Researcher: The target is a DUF5329 domain-containing protein from Endozoicomonas. Its site combines a helix rich in lysines and aromatic residues with nearby strands and loops.

The target sequence: MKIFSLTFLLLINISVLNNAYAETPSSEIDHLIAYVARSNCDFIRNGSSHPSSEAVEHMQNKYKYFRKKIKTAEQFIEMSASKSTLSGKPYWIKCPDRKEVPSQAWLLEELSRYRQNK

The starting design, a 93-residue minibinder: MATLEELLRQIKKILKFLKMLLEEYPGNIVLNFLVSQARDLISYARSVKNPKKVQKAINKFIKIIAKAFGMTEEEFLKLLDENVDDVDDDEVE

The two are predicted to dock like this:
């Protein structure tokens, strides 16, 4: 099967490469932004509470600014949604009937669920 | 040592200047980021109410702005003073 030794291996490699693009960091980041946008939670930055629409805008501004450095969803969370650039103060999430949690932990938990449910 | 009120006025002066530039260059990614950071810094100053911590955050902000504009911090502060009058507490958001 000579037509198959090298050409067959190339076809297998193409299939593996196609699967490698199924779940990109951009897809994961888009999911996290949508997750924030659909939440019924308050987003606390520097002692001020913000609705989800303002939180999305703020995260997107930071994401655009840090875009060259952000290669993974974890980096997106760390650089755009976890803490103040100027004060270093952590961001918090307050959902109805739940205790405040760090924004970073809340988003990492959702990232984990998203990855598991694919 | 500057009071918390003096530091808040300085942050609002910076915000006013950045918003004036954003009107000249709408959609600029760097200016949008800097405006959002100025607003966050105002919230931080009102929340923490500690002049030393606020001054430290302002110094970091000035360093970031000066680097973004390709000038020294001293040059930026002079530019700011030349183009923006003092502001009161309710003039800028």
């Amino acid at each position: 099967m000579k037509i198959f030794s090298l050409t067959f291996l190339l076809l297998i490699n193409i299939s593996v490469l196609n699967n490698a693009y199924a779940e990109t960091p951009s897809s994961e980041i888009d999911h996290l932004i949508a997750y924030v946008a659909r939440s019924n939670c308050d987003f606390i930055r520097n002692g001020s509470s913000h609705p989800s629409s303002e939180a999305v805008e703020h995260m997107q501004n930071k994401y655009k600014y840090f875009r060259k450095k952000i290669k993974t969803a974890e980096q997106f969370i760390e650089m755009s949604a976890s803490k103040s650039t100027l004060s270093g103060k952590p961001y918090w999430i307050k959902c109805p009937d739940r205790k405040e949690v760090p924004s970073q932990a809340w988003l990492l938990e959702e990232l984990s669920r998203y990855r598991q449910n694919k | 040592m500057a009071t918390l009120e003096e530091l808040l006025r300085q942050i609002k002066k910076i915000l006013k200047f950045l918003k004036m530039l954003l009107e000249e260059y709408p959609g600029n990614i760097v200016l949008n980021f800097l405006v959002s950071q100025a607003r966050d810094l105002i919230s931080y100053a009102r929340s923490v109410k500690n002049p030393k911590k606020v001054q430290k955050a302002i110094n970091k902000f000035i360093k970031i702005i000066a680097k973004a504009f390709g000038m020294t911090e001293e040059e930026f502060l002079k530019l700011l003073d030349e183009n923006v009058d003092d502001v009161d507490d309710d003039e800028v958001e």

How do they meet?

Modeller: All structures and outcomes here are computed predictions, untested by experiment. On the binder's second helix, Ile29 lies against target Lys64, Val30 against Tyr65, and Phe33 against Lys62, Tyr65 and Phe66. Binder Asp40 forms a salt bridge with target Arg45, while binder Leu41, Lys60 and Phe61 gather around target Leu86.

Researcher: What happens with I29L and F33W in the binder?

Modeller: The mutant ranks far lower, so the start remains the working design. With no reliable placement on the target, the fate of the contacts with its lysines and aromatic rings is unknown. Both changes keep hydrophobic character but alter shape, and either could be responsible.

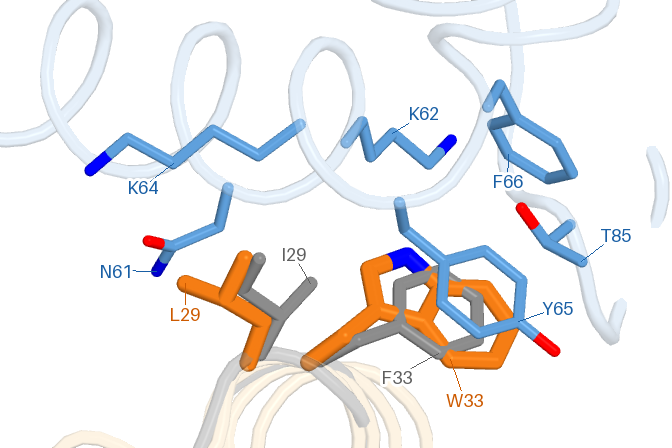
I29L and F33W laid onto the earlier pose near target Lys62, Lys64, Tyr65 and Phe66, with old side chains gray, new ones orange and target residues blue. These views use one predicted model apiece and draw its polar contacts as dashes; a bond that most other predictions lack is treated as absent in the text.

Researcher: And D40Y with F61I?

Modeller: That pair underperforms badly in silico. Asp40 had its salt bridge plus hydrogen bonds to target Asn46 and His58, and Phe61, on the third helix, rested on target Leu86. Neither replacement holds a consistent contact, and the binder sits differently. Losing the charge, the ring or both may explain it.

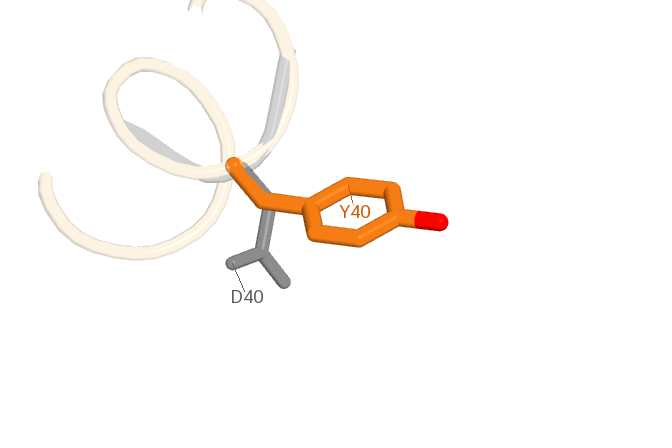
D40Y, with the old binder laid onto the new pose.

Researcher: How do F33M and Y44H fare?

Modeller: They are far inferior by the score. Methionine removes the ring facing target Tyr65 and Phe66, and histidine shrinks the second-helix side chain that lay along target Asn46, Ser87 and Lys89. Reduced packing is a plausible cause, but the mutant's position is too uncertain to tell.

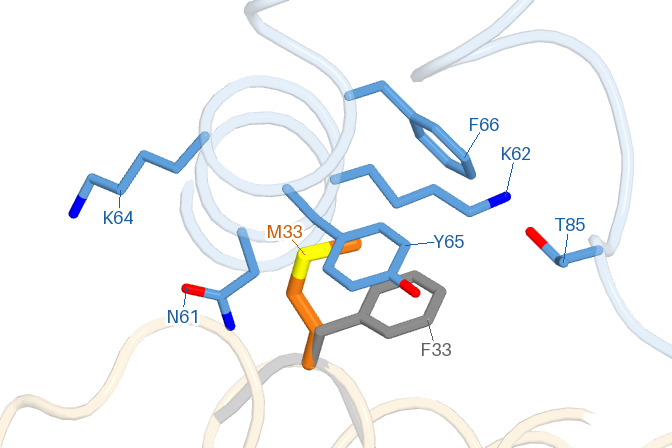
F33M laid onto the earlier pose, beside target Lys62, Tyr65 and Phe66.

Researcher: What about I29Q with Q37L?

Modeller: This mutant ranks much lower. Ile29 leaned on target Lys64, and Gln37, further along the same helix, grazed target His58, Lys62, Thr85 and Leu86. Leucine may suit that largely polar patch poorly, though no dependable arrangement emerges and the changes cannot be separated.

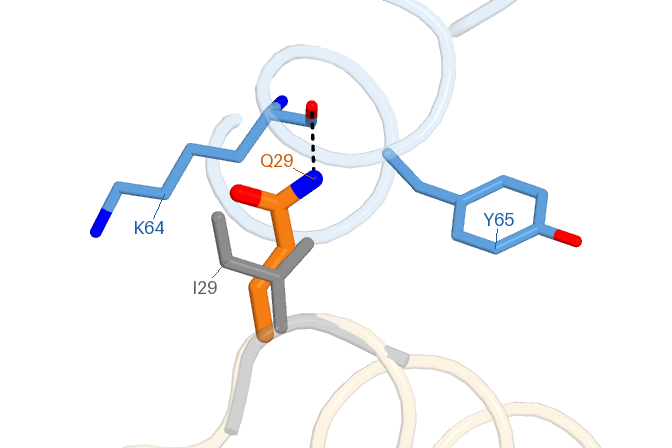
I29Q with target Lys64 and Tyr65.

Researcher: And I29D with Q37E?

Modeller: It ranks far higher and becomes the working design. Asp29 still lies against target Lys64, Glu37 grazes the same patch, and binder Asp40 loses its backbone hydrogen bond to target Asn46, so the contacts do not explain the gain. One inference is that negative charge complements target Lys62 and Lys64, even without a new salt bridge.

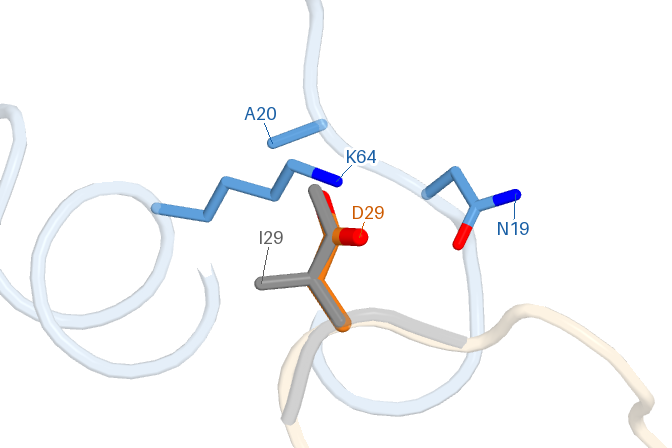
I29D near target Asn19, Ala20 and Lys64, with the old binder laid onto the new pose.

Researcher: What comes of F33T and E82Y?

Modeller: The mutant is much inferior by the score. It has no trustworthy placement. Threonine is probably too small to cover target Lys62, Tyr65 and Phe66 as Phe33 did. Glu82, on the fourth helix, only brushed target Lys2, but its replacement could also contribute.

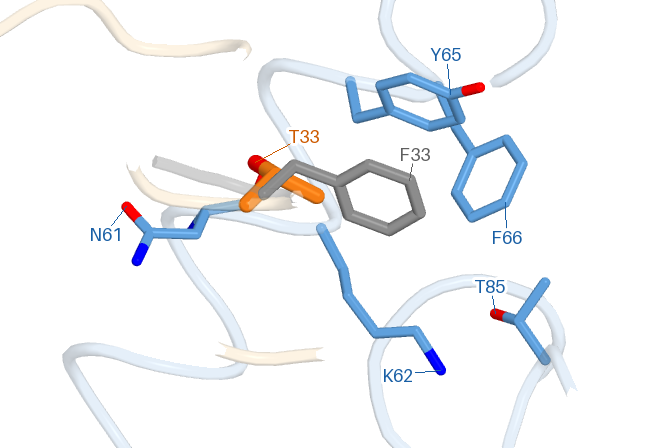
F33T with target Lys62, Tyr65 and Phe66.

Researcher: How about L79N and E82S, both on the fourth helix?

Modeller: They rank about level with the working design and are not kept. Asn79 meets target Phe8 as leucine did, while Ser82 gives up the faint contact with target Lys2. This part of the binder seems to tolerate small polar residues.

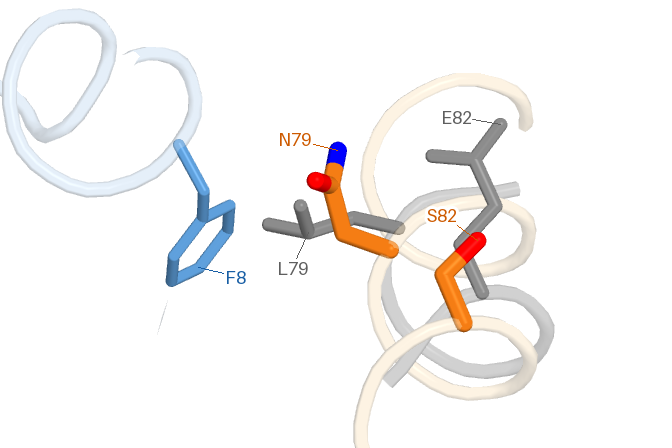
L79N and E82S with target Phe8.

Researcher: What do E37Q and D40S do?

Modeller: Together they underperform heavily in silico. Position 37 reverts to glutamine, and serine cannot supply Asp40's salt bridge to target Arg45. No clear binding arrangement is predicted. The start had one with Gln37, which casts suspicion on D40S without isolating it.

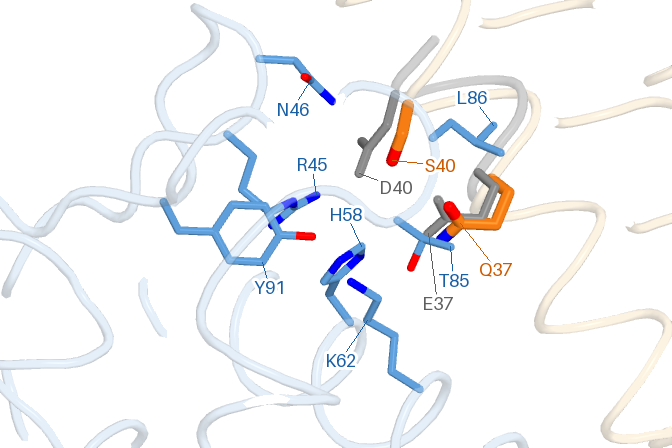
E37Q and D40S among target Arg45, Asn46, His58 and Lys62.

Researcher: And M20R with D85R?

Modeller: The ranking hardly moves, and the working design stays. On the first helix, Arg20 keeps methionine's contact with target Phe4 and adds Ile3, perhaps through its long aliphatic stem. Loop residue 85 shifts its glancing contact from target Lys2 to Met1, and binder Leu31 reaches target Val16. Extra contacts need not improve a design.

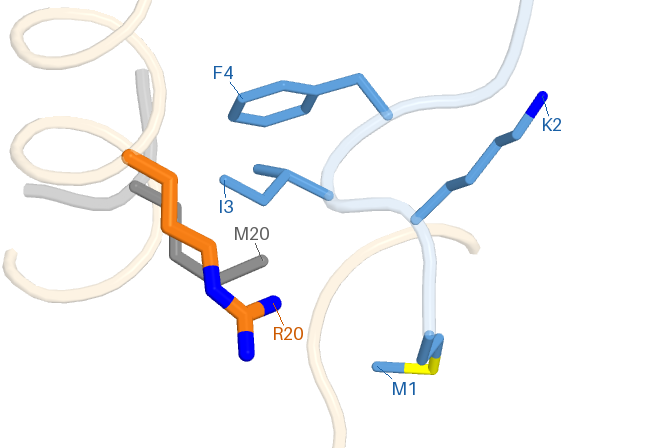
M20R beside target Met1, Lys2, Ile3 and Phe4.

Researcher: What about F33W paired with D81S?

Modeller: That mutant ranks far lower. Trp33 keeps phenylalanine's partners and adds target Asn61, while fourth-helix residue 81 loses a marginal contact with target Lys2. Binder Asp29 gains a salt bridge to target Lys64. Binder Asp40 presses against target Arg45, but its hydrogen bond to His58 passes to binder Glu37. Both mutants carrying Trp33 fare poorly, suggesting that the larger ring disturbs the fit, though neither tests it alone.

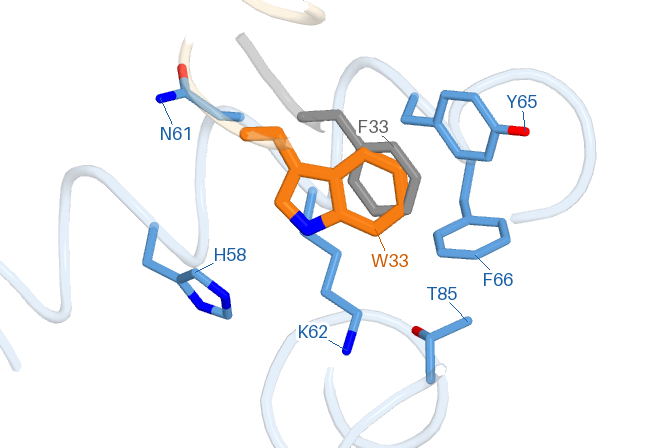
F33W with target His58, Asn61, Lys62, Tyr65 and Phe66.

Researcher: How do E37Y and E82I compare?

Modeller: They are far inferior by the score. Both glutamates made only light contact, Glu37 near target His58 and Lys62, and Glu82 near target Lys2. The mutant cannot be placed with confidence, so lost negative charge and crowding at position 37 remain guesses.

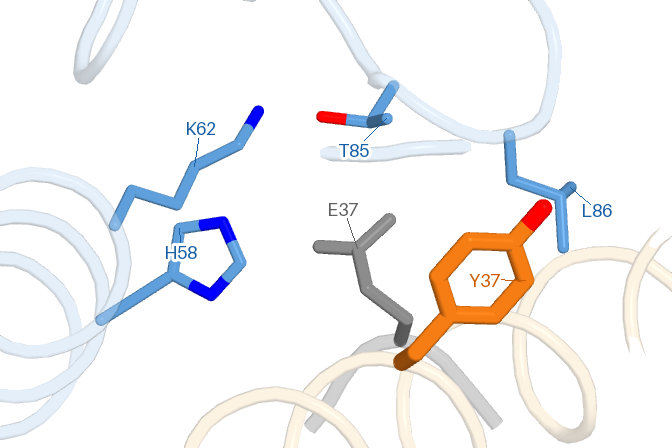
E37Y near target His58, Lys62, Thr85 and Leu86.

Researcher: And R46Q with A68D?

Modeller: This pair outperforms the working design in silico, and both changes are carried forward. On the third helix, Ala68 only skimmed target Val16. Asp68 makes a backbone hydrogen bond to target Ser15 and lies against target Tyr65, hydrogen bonding to it too. Binder Met71 also gains contact with target Phe8. A carboxylate suits a tyrosine hydroxyl, which may explain the gain. Second-helix residue 46 has no lasting target contact before or after, but removing its positive charge could matter as well.

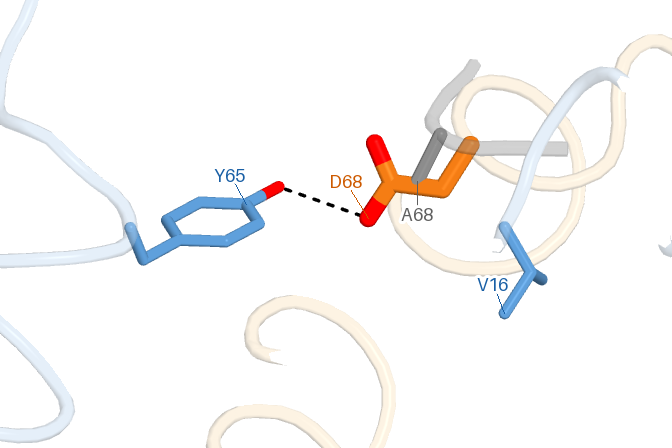
A68D with target Val16 and Tyr65.

Researcher: What follows from F33Y and Y44L?

Modeller: They are roughly equal by the score, so neither is adopted. Both residues keep their predecessors' partners. Binder Glu37 settles against target Leu86, binder Asp40 and Ser47 gain hydrogen bonds with target Asn46, and binder Met71 leaves target Phe8. A six-membered ring seems to suit position 33, while position 44 can apparently manage with aliphatic packing.

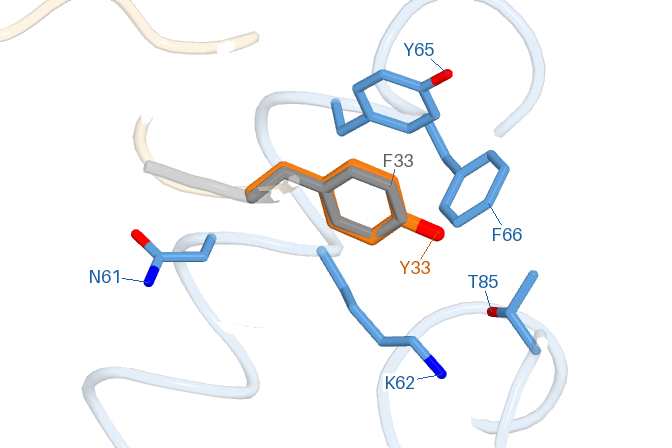
F33Y with target Lys62, Tyr65 and Phe66.

Researcher: How about D29P and S43N?

Modeller: The mutant ranks about the same and is set aside. Pro29 meets target Tyr21 instead of Lys64, and on the same helix Asn43 touches target Ser48 without serine's hydrogen bond. Binder Asn28 gains a hydrogen bond to the backbone of target Leu17, binder Val30 reaches target Val16, and binder Met71 loses target Phe8. Gains may offset losses, so an acid at 29 does not look essential.

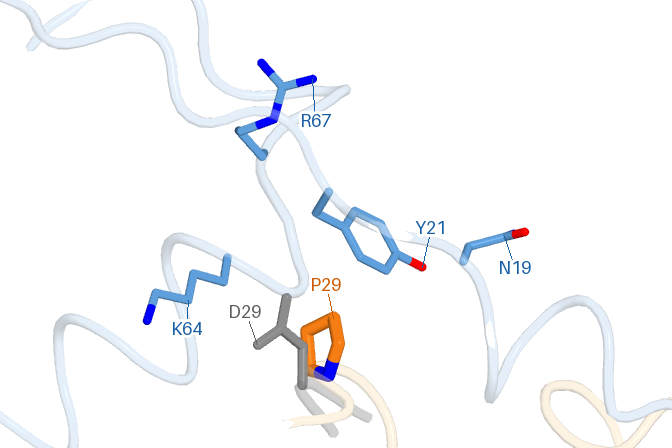
D29P near target Asn19, Tyr21, Lys64 and Arg67.

Researcher: What happens with K60L and D68Y?

Modeller: They underperform by a wide margin in silico. Leu60 still touches target Leu86 but lacks lysine's hydrogen bond to the backbone of target Thr85. Tyr68 stays against target Tyr65, without the hydrogen bonds to it and Ser15. Binder Ala57 also loses contact with target Leu86. Packing alone seems a poor substitute for these polar links, though each change's share is unknown.

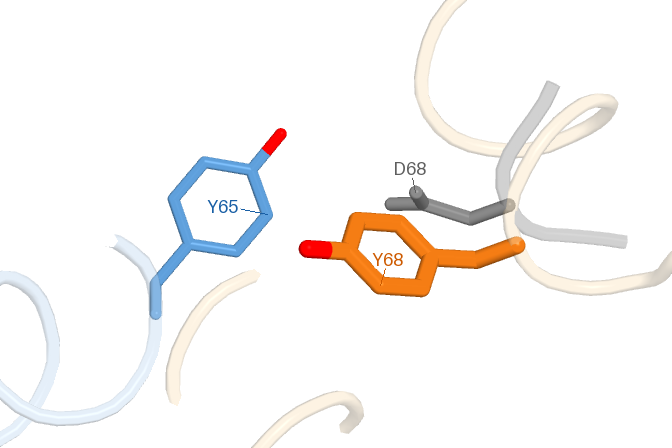
D68Y beside target Tyr65.

Researcher: And V30S with S47W?

Modeller: The result is about even by the score, leaving the working design as it is. Ser30 keeps valine's contact with target Tyr65. Further along the second helix, Trp47 lies against target Asn46, Gly47 and Lys89, which serine scarcely reached. Binder Lys53 comes close to target Lys89, and their repulsion may cancel any benefit.

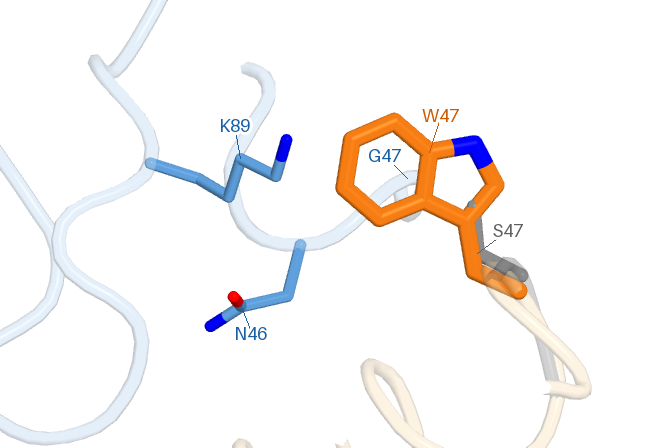
S47W with target Asn46, Gly47 and Lys89.

Researcher: Which design is best overall?

Modeller: The one carrying I29D, Q37E, R46Q and A68D. It ranks far higher than the start, and its interface is predicted with confidence.

Its sequence: MATLEELLRQIKKILKFLKMLLEEYPGNDVLNFLVSEARDLISYAQSVKNPKKVQKAINKFIKIIAKDFGMTEEEFLKLLDENVDDVDDDEVE

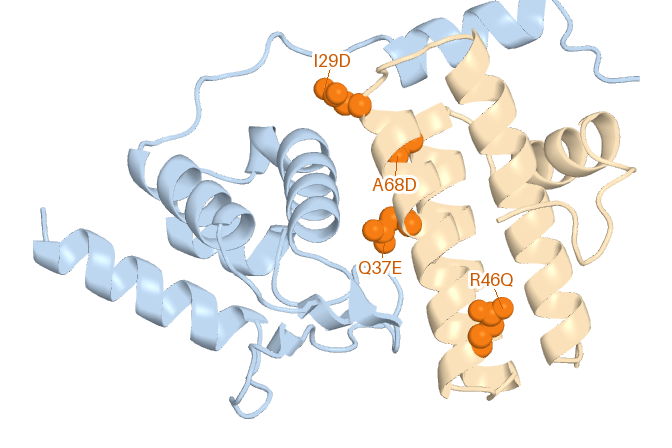
The whole final complex, with the target pale blue, the binder pale orange and side chains that differ from the start as orange spheres.

Researcher: What does this target want from a binder?

Modeller: The predictions favor phenylalanine or tyrosine at binder position 33, against target Lys62, Tyr65 and Phe66, with acidic residues around it. Those include Asp40 for target Arg45 and His58, Asp68 for target Tyr65, and the pairing of Asp29 and Glu37 near the target's lysines, although a mutant with Pro29 holds level. The favored design also surrounds target Leu86 with binder Leu41, Ala57, Lys60 and Phe61, with Lys60 hydrogen bonding to the target backbone. Tyrosine or leucine serves at 44, and positions 20, 30, 43, 47, 79 and 85 appear tolerant.

The predictions argue against tryptophan, methionine or threonine at 33, leucine or tyrosine at 37, losing the acid at 40, and trading the hydrogen bonds at 60 and 68 for packing. Because the changes come in pairs, each preference at a single position remains an inference.